Target, the endoribonuclease YbeY from Clostridiaceae (possibly a single domain of it): MNFIEIENRQNKLDLKNEHLDLIKKTIETVLEYEKFNNPCEVNVIITDNEEIREINRQFRGIDKETDVLSFPQLEYDEGYEEEGEIEIGIEDINPESGCVVLGDMVLSLEKALEQSNEYGHSFEREIAFLVVHSMLHLLGYDHENEEDKKIMRYKEEEILNKIGLPR

Starting design, an 86-residue minibinder: QESREERVRRVLRLLRKVARYASPSPGLRSLIRRVARRVRSGENAVEELRELVRRFREHFRKVDLHRILFGSIERIFLQALRILEL

Modelled complex:
């Protein structure tokens, strides 16, 4: 059983129970899609534009708002220079939960609403998209080049379709 | 029991997790490398690791997310310290 903790730190928008259920369902759908079979721990921080800007500044040195920040704890191989499958050791397991700790994500609910309006999607679809995007980063996907961007984009749309939130 | 080489590998892996949480300043990156070097060589790295912890705490003390994000980093540091202090 996965351990998904969601902390709502903002009061500018109504975060409903169906949004919490959507976030959890989305995380589980990414894990199923990627065939990641270990029980996982993920912490989700829901915030606003002001707070995420400060987190971005403190943790990344970038004094700008953003939609989501991802803090992965896993790596693909035993070294920085090798490419391979994610290797899970005992240091990756939280003994209290018994789960593999994937990491933390920080999501601005304000930015999600702004982007949903800009892109012409529902608020719910934008929330799910950002959760999928962050989960793929926690699972080791990257978008440093155009090919990686295409792979992530394809997976994101496939997963959103499975959740019932297609474009 | 876990060999010394296995413990060294685990500590080095834990240090890489810390580096992924923040874009390290040159000073923090240098300190991380110094801790890693001492761990690989079998030298005592406890004081350098404690200094790294202090500098992370100082750098991030203004962020109101200490419970979750710093809790994640703190767990990693505590695991590394336990291994080194065995």
């Amino acid at each position: 059983m996965n351990f998904i903790e969601i902390e709502n730190r903002q009061n500018k928008l109504d975060l409903k129970n169906e949004h919490l259920d959507l976030i959890k369902k989305t995380i589980e759908t990414v894990l199923e899609y990627e065939k990641f079979n270990n029980p996982c721990e993920v912490n989700v921080i829901i915030t606003d534009n002001e707070e995420i800007r400060e987190i971005n500044r403190q943790f990344r040195g970038i004094d700008k708002e953003t939609d989501v920040l991802s803090f992965p704890q896993l790596e693909y191989d035993e070294g920085y220079e090798e490419e391979g499958e994610i290797e899970i050791g005992i240091e990756d397991i939280n003994p209290e939960s018994g789960c593999v700790v994937l990491g933390d994500m920080v999501l601005s609910l304000e930015k999600a609403l702004e982007q949903s309006n800009e892109y012409g999607h529902s608020f719910e679809r934008e929330i799910a998209f950002l959760v999928v995007h962050s989960m793929l980063h926690l699972l080791g996907y990257d978008h440093e080049n155009e090919e990686d961007k295409k792979i992530m984009r394809y997976k994101e749309e496939e997963i959103l379709n499975k959740i019932g939130l297609p474009r | 029991q876990e060999s010394r080489e296995e413990r060294v590998r685990r500590v080095l892996r834990l240090l890489r997790k810390v580096a992924r949480y923040a874009s390290p300043s040159p000073g923090l990156r240098s300190l991380i490398r110094r801790v890693a070097r001492r761990v690989r060589s079998g030298e005592n790295a406890v004081e350098e690791l404690r200094e790294l912890v202090r500098r992370f705490r100082e750098h991030f003390r203004k962020v109101d997310l200490h419970r979750i994000l710093f809790g994640s980093i703190e767990r990693i540091f505590l695991q590394a310290l336990r291994i080194l202090e065995l």

The site on YbeY comprised strands bearing Glu7, Asn43, Ile45, Phe71 and Asp104, a helix bearing Ile55, Gln58 and Phe59, and an acidic region formed by Glu75, Glu91 and Asp92. In the starting design, helix 1 of the binder faced the acidic region, while helix 4 and the loop preceding it lay against the strands and the neighbouring target helix.

All structures and binding effects described here were computed, and none was measured. Each candidate was compared with the parent sequence, meaning the best design up to that point.

## Candidate 1: L14Q, R16L and R67Y

In the starting design, binder Leu14 packed against target Glu91, and binder Arg16 and Arg67 formed salt bridges with target Glu75 and Glu7, respectively. Introducing L14Q, R16L and R67Y was predicted to leave a much weaker binder, and the mutations were discarded.

Gln14 and Leu16 only grazed the former partners of those positions, and Tyr67 made no persistent contact. Removing positive charges opposite glutamates probably contributed, although the individual mutations were not separated.

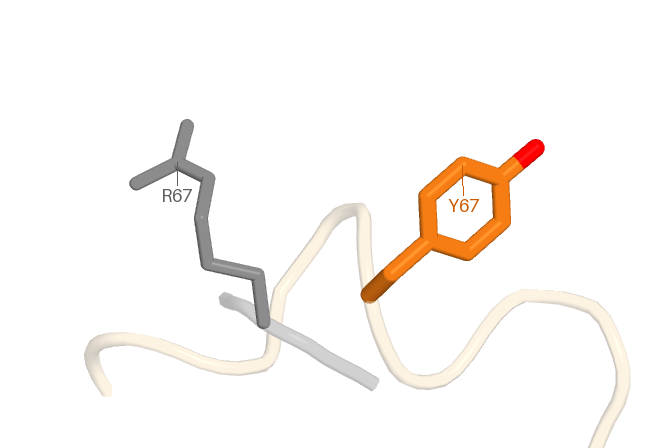
R67Y, with the old binder laid onto the new pose and the old side chain in gray and the new in orange; target residues, blue in the close-ups, are too distant to be drawn here. Here and below, any dashes link polar atoms that lie close in one sampled model; only those that persist from model to model count as bonds in the text.

## Candidate 2: K17R

Binder Lys17, in helix 1, formed a salt bridge with target Asp92 and a hydrogen bond to the backbone of target Gln73. Of the parent sequence and the K17R variant, the better predicted binder was the parent, which was retained.

Arg17 kept both interactions and also packed against Gln73, while binder Arg20 gained a hydrogen bond to the backbone of target Pro72. However, binder Arg13 lost its salt bridge with target Glu75 and its hydrogen bond to the backbone of target Glu87. The larger guanidinium group may have disturbed this neighbour, one helical turn away.

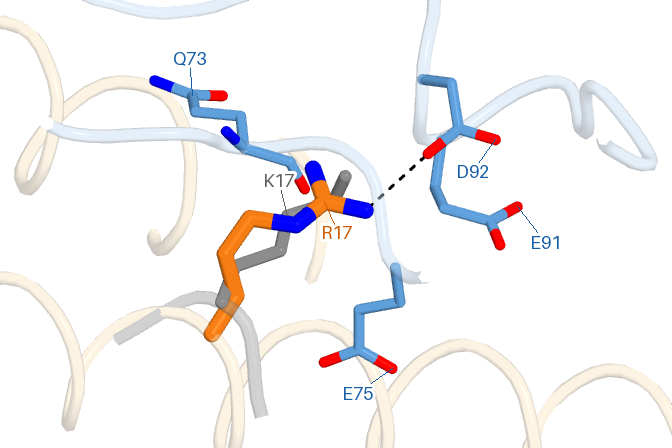
K17R with target Gln73, Glu75, Glu91 and Asp92.

## Candidate 3: A22N

Binder Ala22, in the loop after helix 1, lay at the margin of the interface and scarcely reached target Phe59. The binder with A22N was predicted to outbind the parent sequence and became the new parent.

Asn22 made only glancing contact with target Phe59 and Arg60. A side chain longer than alanine may suit this margin, but the contacts did not account for the gain.

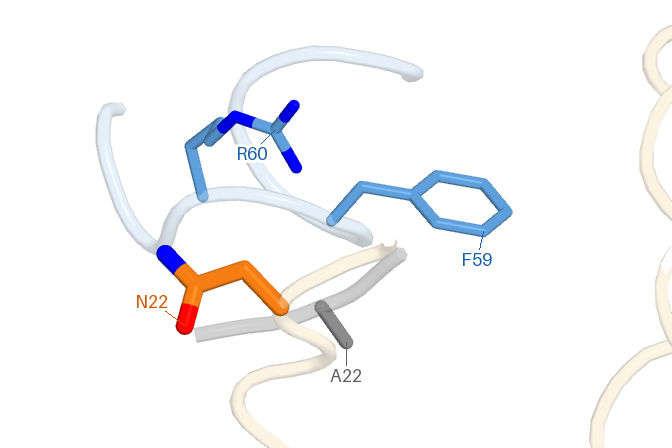
A22N with target Phe59 and Arg60.

## Candidate 4: K17R

In the parent carrying Asn22, binder Lys17 packed against target Glu91 in addition to bonding with Asp92 and the Gln73 backbone. Swapping in K17R on this background was predicted to weaken binding greatly, so lysine was kept.

Arg17 preserved those bonds and added a hydrogen bond to the Glu91 backbone. Elsewhere, binder Arg13, Tyr21 and Pro24 lost their packing against target Glu91, Gln73 and Phe59, respectively. The arginine appeared to gain its contacts at the expense of the surrounding fit.

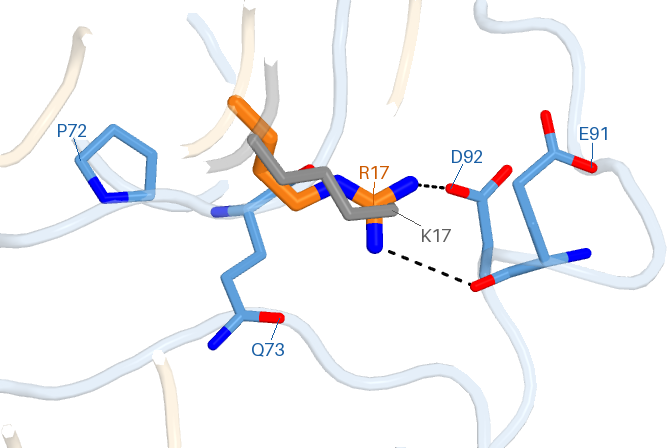
K17R with target Pro72, Gln73, Glu91 and Asp92.

## Candidate 5: R13F

Binder Arg13 sat in the acidic region, where it formed salt bridges with target Glu91 and Asp92, packed against Glu91 and hydrogen-bonded to the Glu87 backbone. Between the R13F variant and the parent sequence, the prediction favored the parent by a wide margin, and the mutation was dropped.

Phe13 packed against target Glu75 and Glu91 but made none of the polar interactions. An aromatic ring can neither balance carboxylate charges nor donate a conventional hydrogen bond, which likely explained the loss. New hydrogen bonds from binder Lys17 and Arg20 to the target backbone did not compensate.

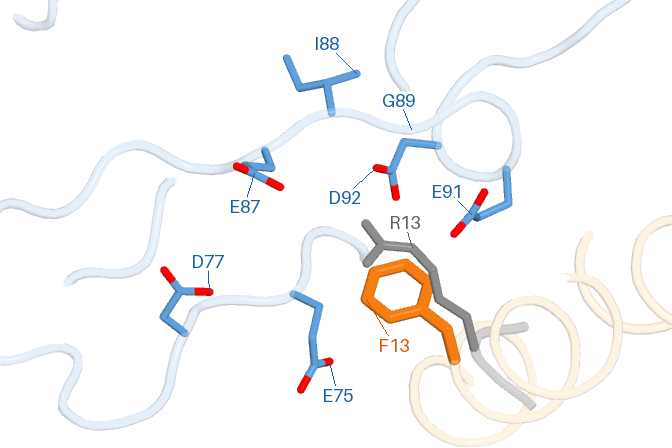
R13F with target Glu75, Glu87, Glu91, Asp92 and neighbouring residues.

## Candidate 6: V63E, D64N and L65Q

These mutations fell in the loop before helix 4. Binder Val63 grazed target Gln58, binder Asp64 and Leu65 made backbone hydrogen bonds to target Arg9, and Leu65 also packed against target Glu51 and Ile55. The binder with all three mutations roughly matched the parent sequence in predicted binding and was not carried forward.

Glu63 remained marginal, Asn64 had no persistent contact, and Gln65 only brushed target Arg9 and Glu54. Binder Pro24 and Phe60 also lost their packing on target Phe59. The lost contacts may have contributed little, or the mutations may have had offsetting effects.

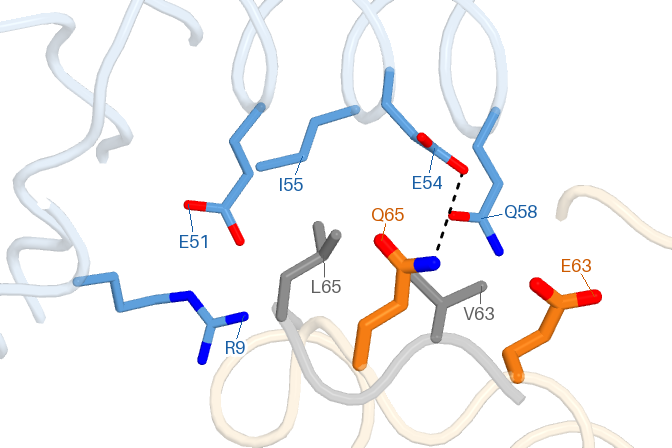
L65Q and V63E with target Arg9, Glu51, Glu54, Ile55 and Gln58.

## Candidate 7: N22M

Binder Asn22 lay in light contact with target Phe59 and Arg60. Swapping in N22M was predicted to leave an about equally good binder, and asparagine stayed in place.

Met22 packed against Phe59, as suits a flexible nonpolar side chain beside an aromatic ring. Binder Ser23 and Ile73 also gained contacts with Phe59, whereas binder Pro24 lost its own. Position 22 thus seemed to accept either a polar or a nonpolar residue larger than alanine.

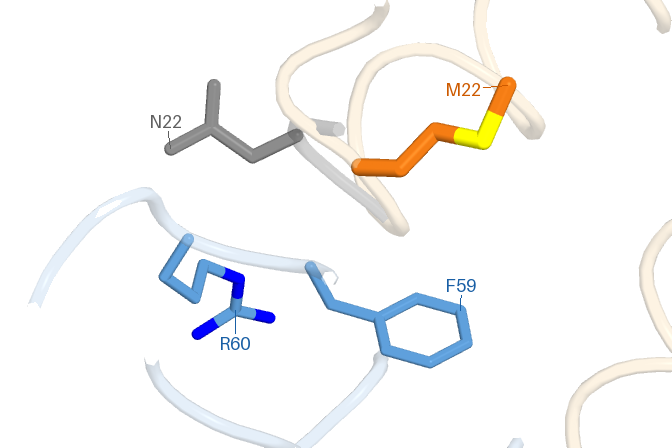
N22M with target Phe59 and Arg60.

## Candidate 8: L14F, L69Y and R75H

Binder Leu14 packed against target Glu91. In helix 4, binder Leu69 rested on target Ile45, Phe59, Phe71 and Asp104, and binder Arg75 lay loosely beside target Glu41, Gln73, Asn94 and Val101. Of the parent sequence and the triple variant, the parent was by far the better predicted binder and was retained.

The variant could not be placed on the target with confidence, so no new contacts could be assigned. A larger, hydroxyl-bearing tyrosine may have fitted poorly in the mostly hydrophobic patch around position 69, but either of the other mutations could also have been responsible.

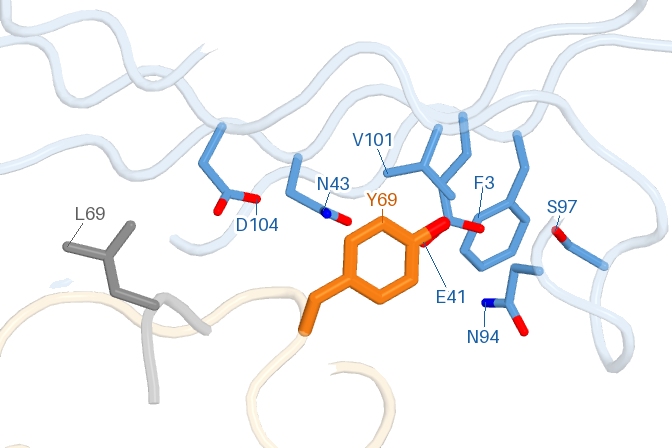
L69Y, with the variant laid onto the earlier design's pose, shown with target residues including Glu41, Asn43, Val101 and Asp104.

## Candidate 9: H66A

Binder His66, in the loop before helix 4, packed against target Ile55, Gln58 and Phe59 and hydrogen-bonded to Gln58. The binder with H66A was predicted to outperform the parent sequence, and the mutation was carried forward alongside A22N.

Ala66 gave up these contacts and only grazed target Arg9. The contacts alone therefore did not explain the improvement. One possibility is that removing a bulky ring allowed the loop to settle more comfortably against the target.

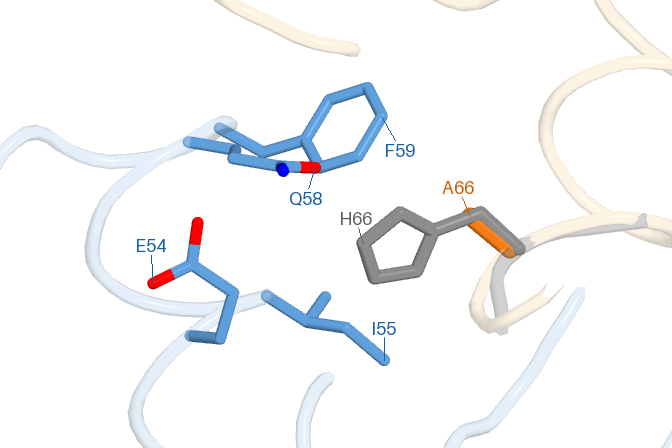
H66A with target Glu54, Ile55, Gln58 and Phe59.

## Candidate 10: R16M, P24I and L65I

Binder Arg16 packed against target Glu75 and formed a salt bridge with it. Binder Pro24 rested on target Gln58 and Phe59, and binder Leu65 on target Glu51. Introducing R16M, P24I and L65I was predicted to give a far weaker binder, and the parent sequence was unchanged.

No reliable binding geometry emerged. The variant lacked both a charge opposite Glu75 and a proline that may have shaped its loop. As in candidate 1, Arg16 was replaced together with other residues, so its own contribution remained uncertain.

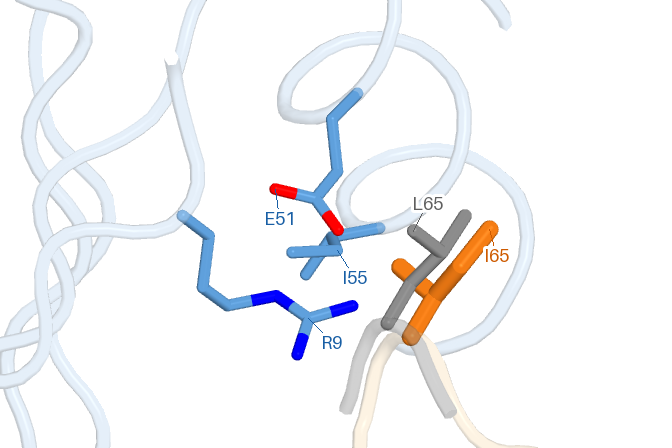
L65I with target Arg9, Glu51 and Ile55.

## Candidate 11: E2P, L65P and I68L

Binder Glu2, near the N terminus, had no persistent target contact. Binder Leu65 packed against target Glu51, and binder Ile68, in helix 4, against target Glu7, Asn43 and Ile45. Of the parent sequence and this variant, the better predicted binder was the variant, so all three mutations entered the parent.

Pro2 stayed clear of the target, while Pro65 made a backbone hydrogen bond to target Arg9. Leu68 kept the packing partners of isoleucine, extended to target Glu5 and added a backbone hydrogen bond to Glu7. Binder Ser72 gained a hydrogen bond to target Asn43, and binder Arg13 one to the target Glu87 backbone, although binder Leu69 lost its packing on Ile45. Proline may have stiffened the loop and leucine may have fitted the strands better, but neither was introduced alone.

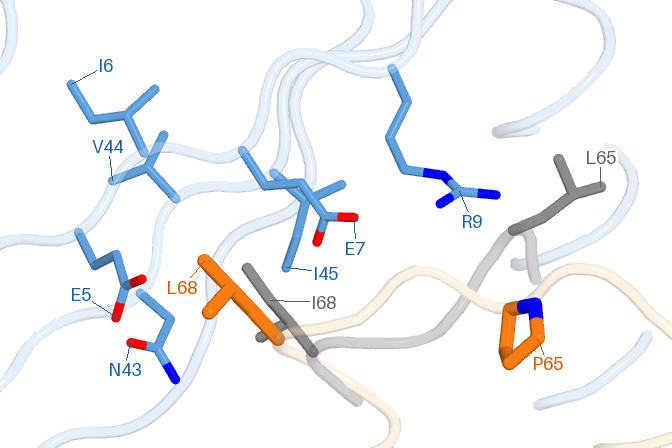
I68L and L65P with target Glu5, Glu7, Arg9, Asn43, Ile45 and neighbouring residues.

## Candidate 12: Q79F

Binder Gln79, further along helix 4, was only loosely associated with target Ile90, Glu91 and Ile93. The binder with Q79F was predicted to fall far short of the parent sequence and was set aside.

Phe79 packed against Glu91, as did binder Lys17. However, salt bridges were lost between binder Arg9 and target Glu91 and between binder Arg67 and target Glu5. The ring may have crowded a glutamate better served by charged partners, shifting the interface more widely.

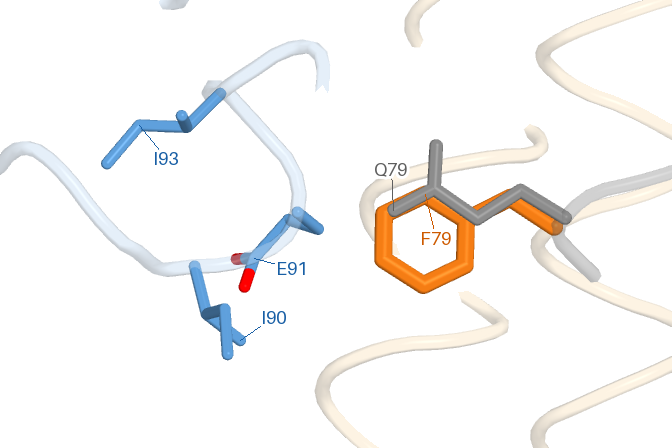
Q79F with target Ile90, Glu91 and Ile93.

## Candidate 13: K17R

In the current parent, binder Lys17 packed against target Gln73 and Asp92, with a hydrogen bond to the backbone of the former and a salt bridge to the latter. Swapping in K17R was predicted to leave a much weaker binder, and the mutation was not kept.

Arg17 maintained both bonds, and binder Arg10 gained a salt bridge with target Glu91. Binder Arg9 lost its bridge to that glutamate, binder Arg13 its hydrogen bond to the target Glu87 backbone, and binder Tyr21 its packing on Gln73. In every background, arginine at position 17 cost Arg13 a contact, suggesting that size mattered here as well as charge.

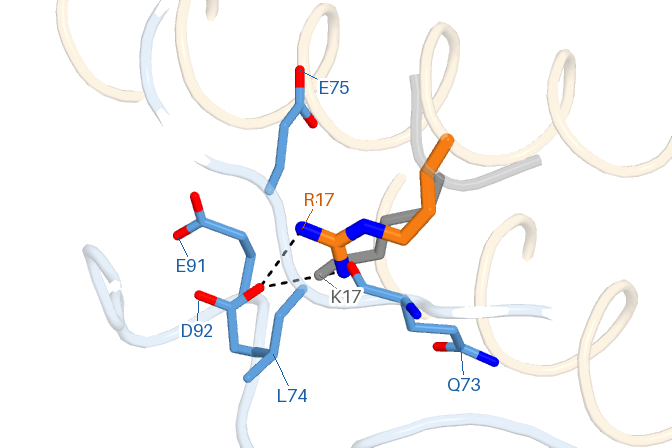
K17R with target Gln73, Leu74, Glu75, Glu91 and Asp92.

## Candidate 14: L68T

Binder Leu68 lay across target Glu5, Glu7, Asn43 and Ile45 and made a backbone hydrogen bond to Glu7. Between the L68T variant and the parent sequence, the parent was the much stronger predicted binder, so leucine remained.

Thr68 kept the backbone bond and the packing on Asn43 and Ile45, and gained a further hydrogen bond to Glu7. It no longer packed against either glutamate, and binder Asp64 lost its salt bridge and backbone hydrogen bond with target Arg9. The shorter, polar side chain probably covered too little of the strand surface to hold the adjoining loop in place.

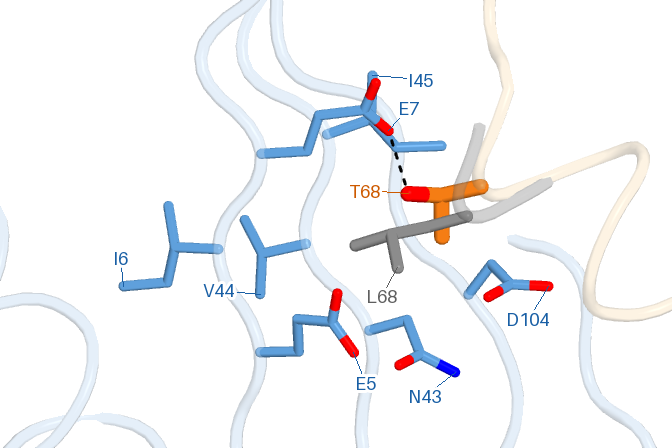
L68T with target Glu5, Glu7, Asn43, Ile45, Asp104 and neighbouring residues.

## Candidate 15: A66F

Binder Ala66 by now packed against target Arg9 and Ile45. The binder with A66F underperformed the parent sequence in predicted binding, and alanine was retained.

Phe66 kept those contacts and reached target Glu51 and Ile55, while binder Arg20 lost its packing on target Glu75. Histidine and phenylalanine each touched more of the target than alanine yet fared worse, consistent with limited room for a ring at this position.

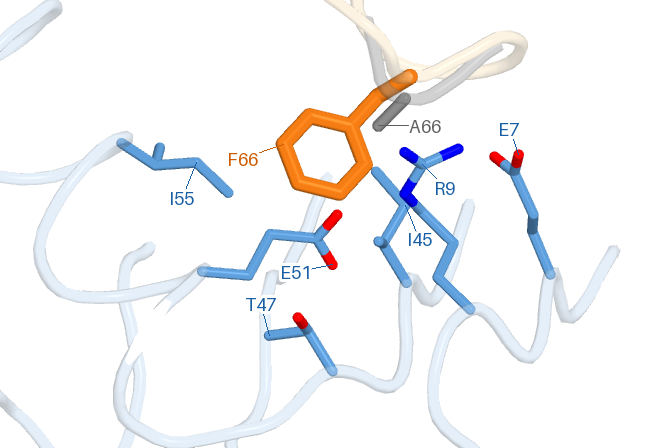
A66F with target Glu7, Arg9, Ile45, Thr47, Glu51 and Ile55.

## Final design and preferences of the target

The best design overall was candidate 11, carrying E2P, A22N, L65P, H66A and I68L: QPSREERVRRVLRLLRKVARYNSPSPGLRSLIRRVARRVRSGENAVEELRELVRRFREHFRKVDPARLLFGSIERIFLQALRILEL

It was predicted to bind far better than the starting design, and its interface was modelled with confidence.

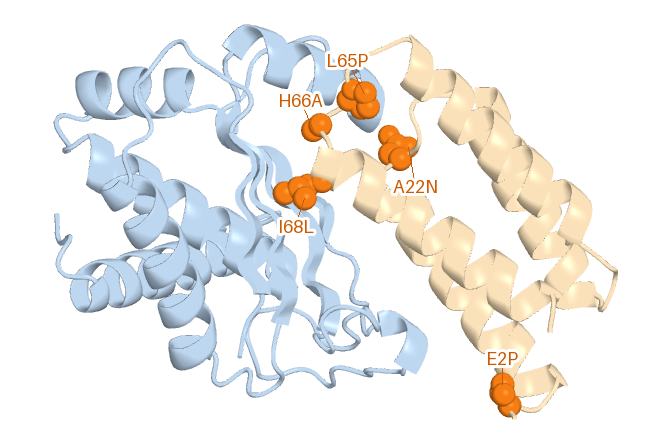
The final complex, with the target in pale blue, the binder in pale orange and the side chains that differ from the starting design as orange spheres.

Opposite target Glu75, Glu91 and Asp92, the predictions favored a positively charged face on helix 1, formed by binder Arg9, Arg13, Arg16, Lys17 and Arg20. The evidence was most direct for arginine at position 13 and for lysine, specifically, at position 17. Next to this face, binder Tyr21 packed on target Phe71 and hydrogen-bonded to target Gln73 and Asp104, though it was never varied.

Against the strands, the predictions favored leucine at binder position 68, small alanine at 66 and, as part of a combined change, proline at 65. Binder Leu69 and Ile73 supplied nonpolar packing on target Phe59, and binder Arg67, Ser72 and Arg75 supplied polar contacts, although none was mutated alone. At binder position 22, asparagine was preferred to alanine, and methionine served about as well as asparagine.

The predictions argued against aromatic rings at binder positions 13, 66 and 79, arginine at 17 and threonine at 68. Extra contacts at a mutated residue were a poor guide to predicted affinity when salt bridges or packing were lost elsewhere.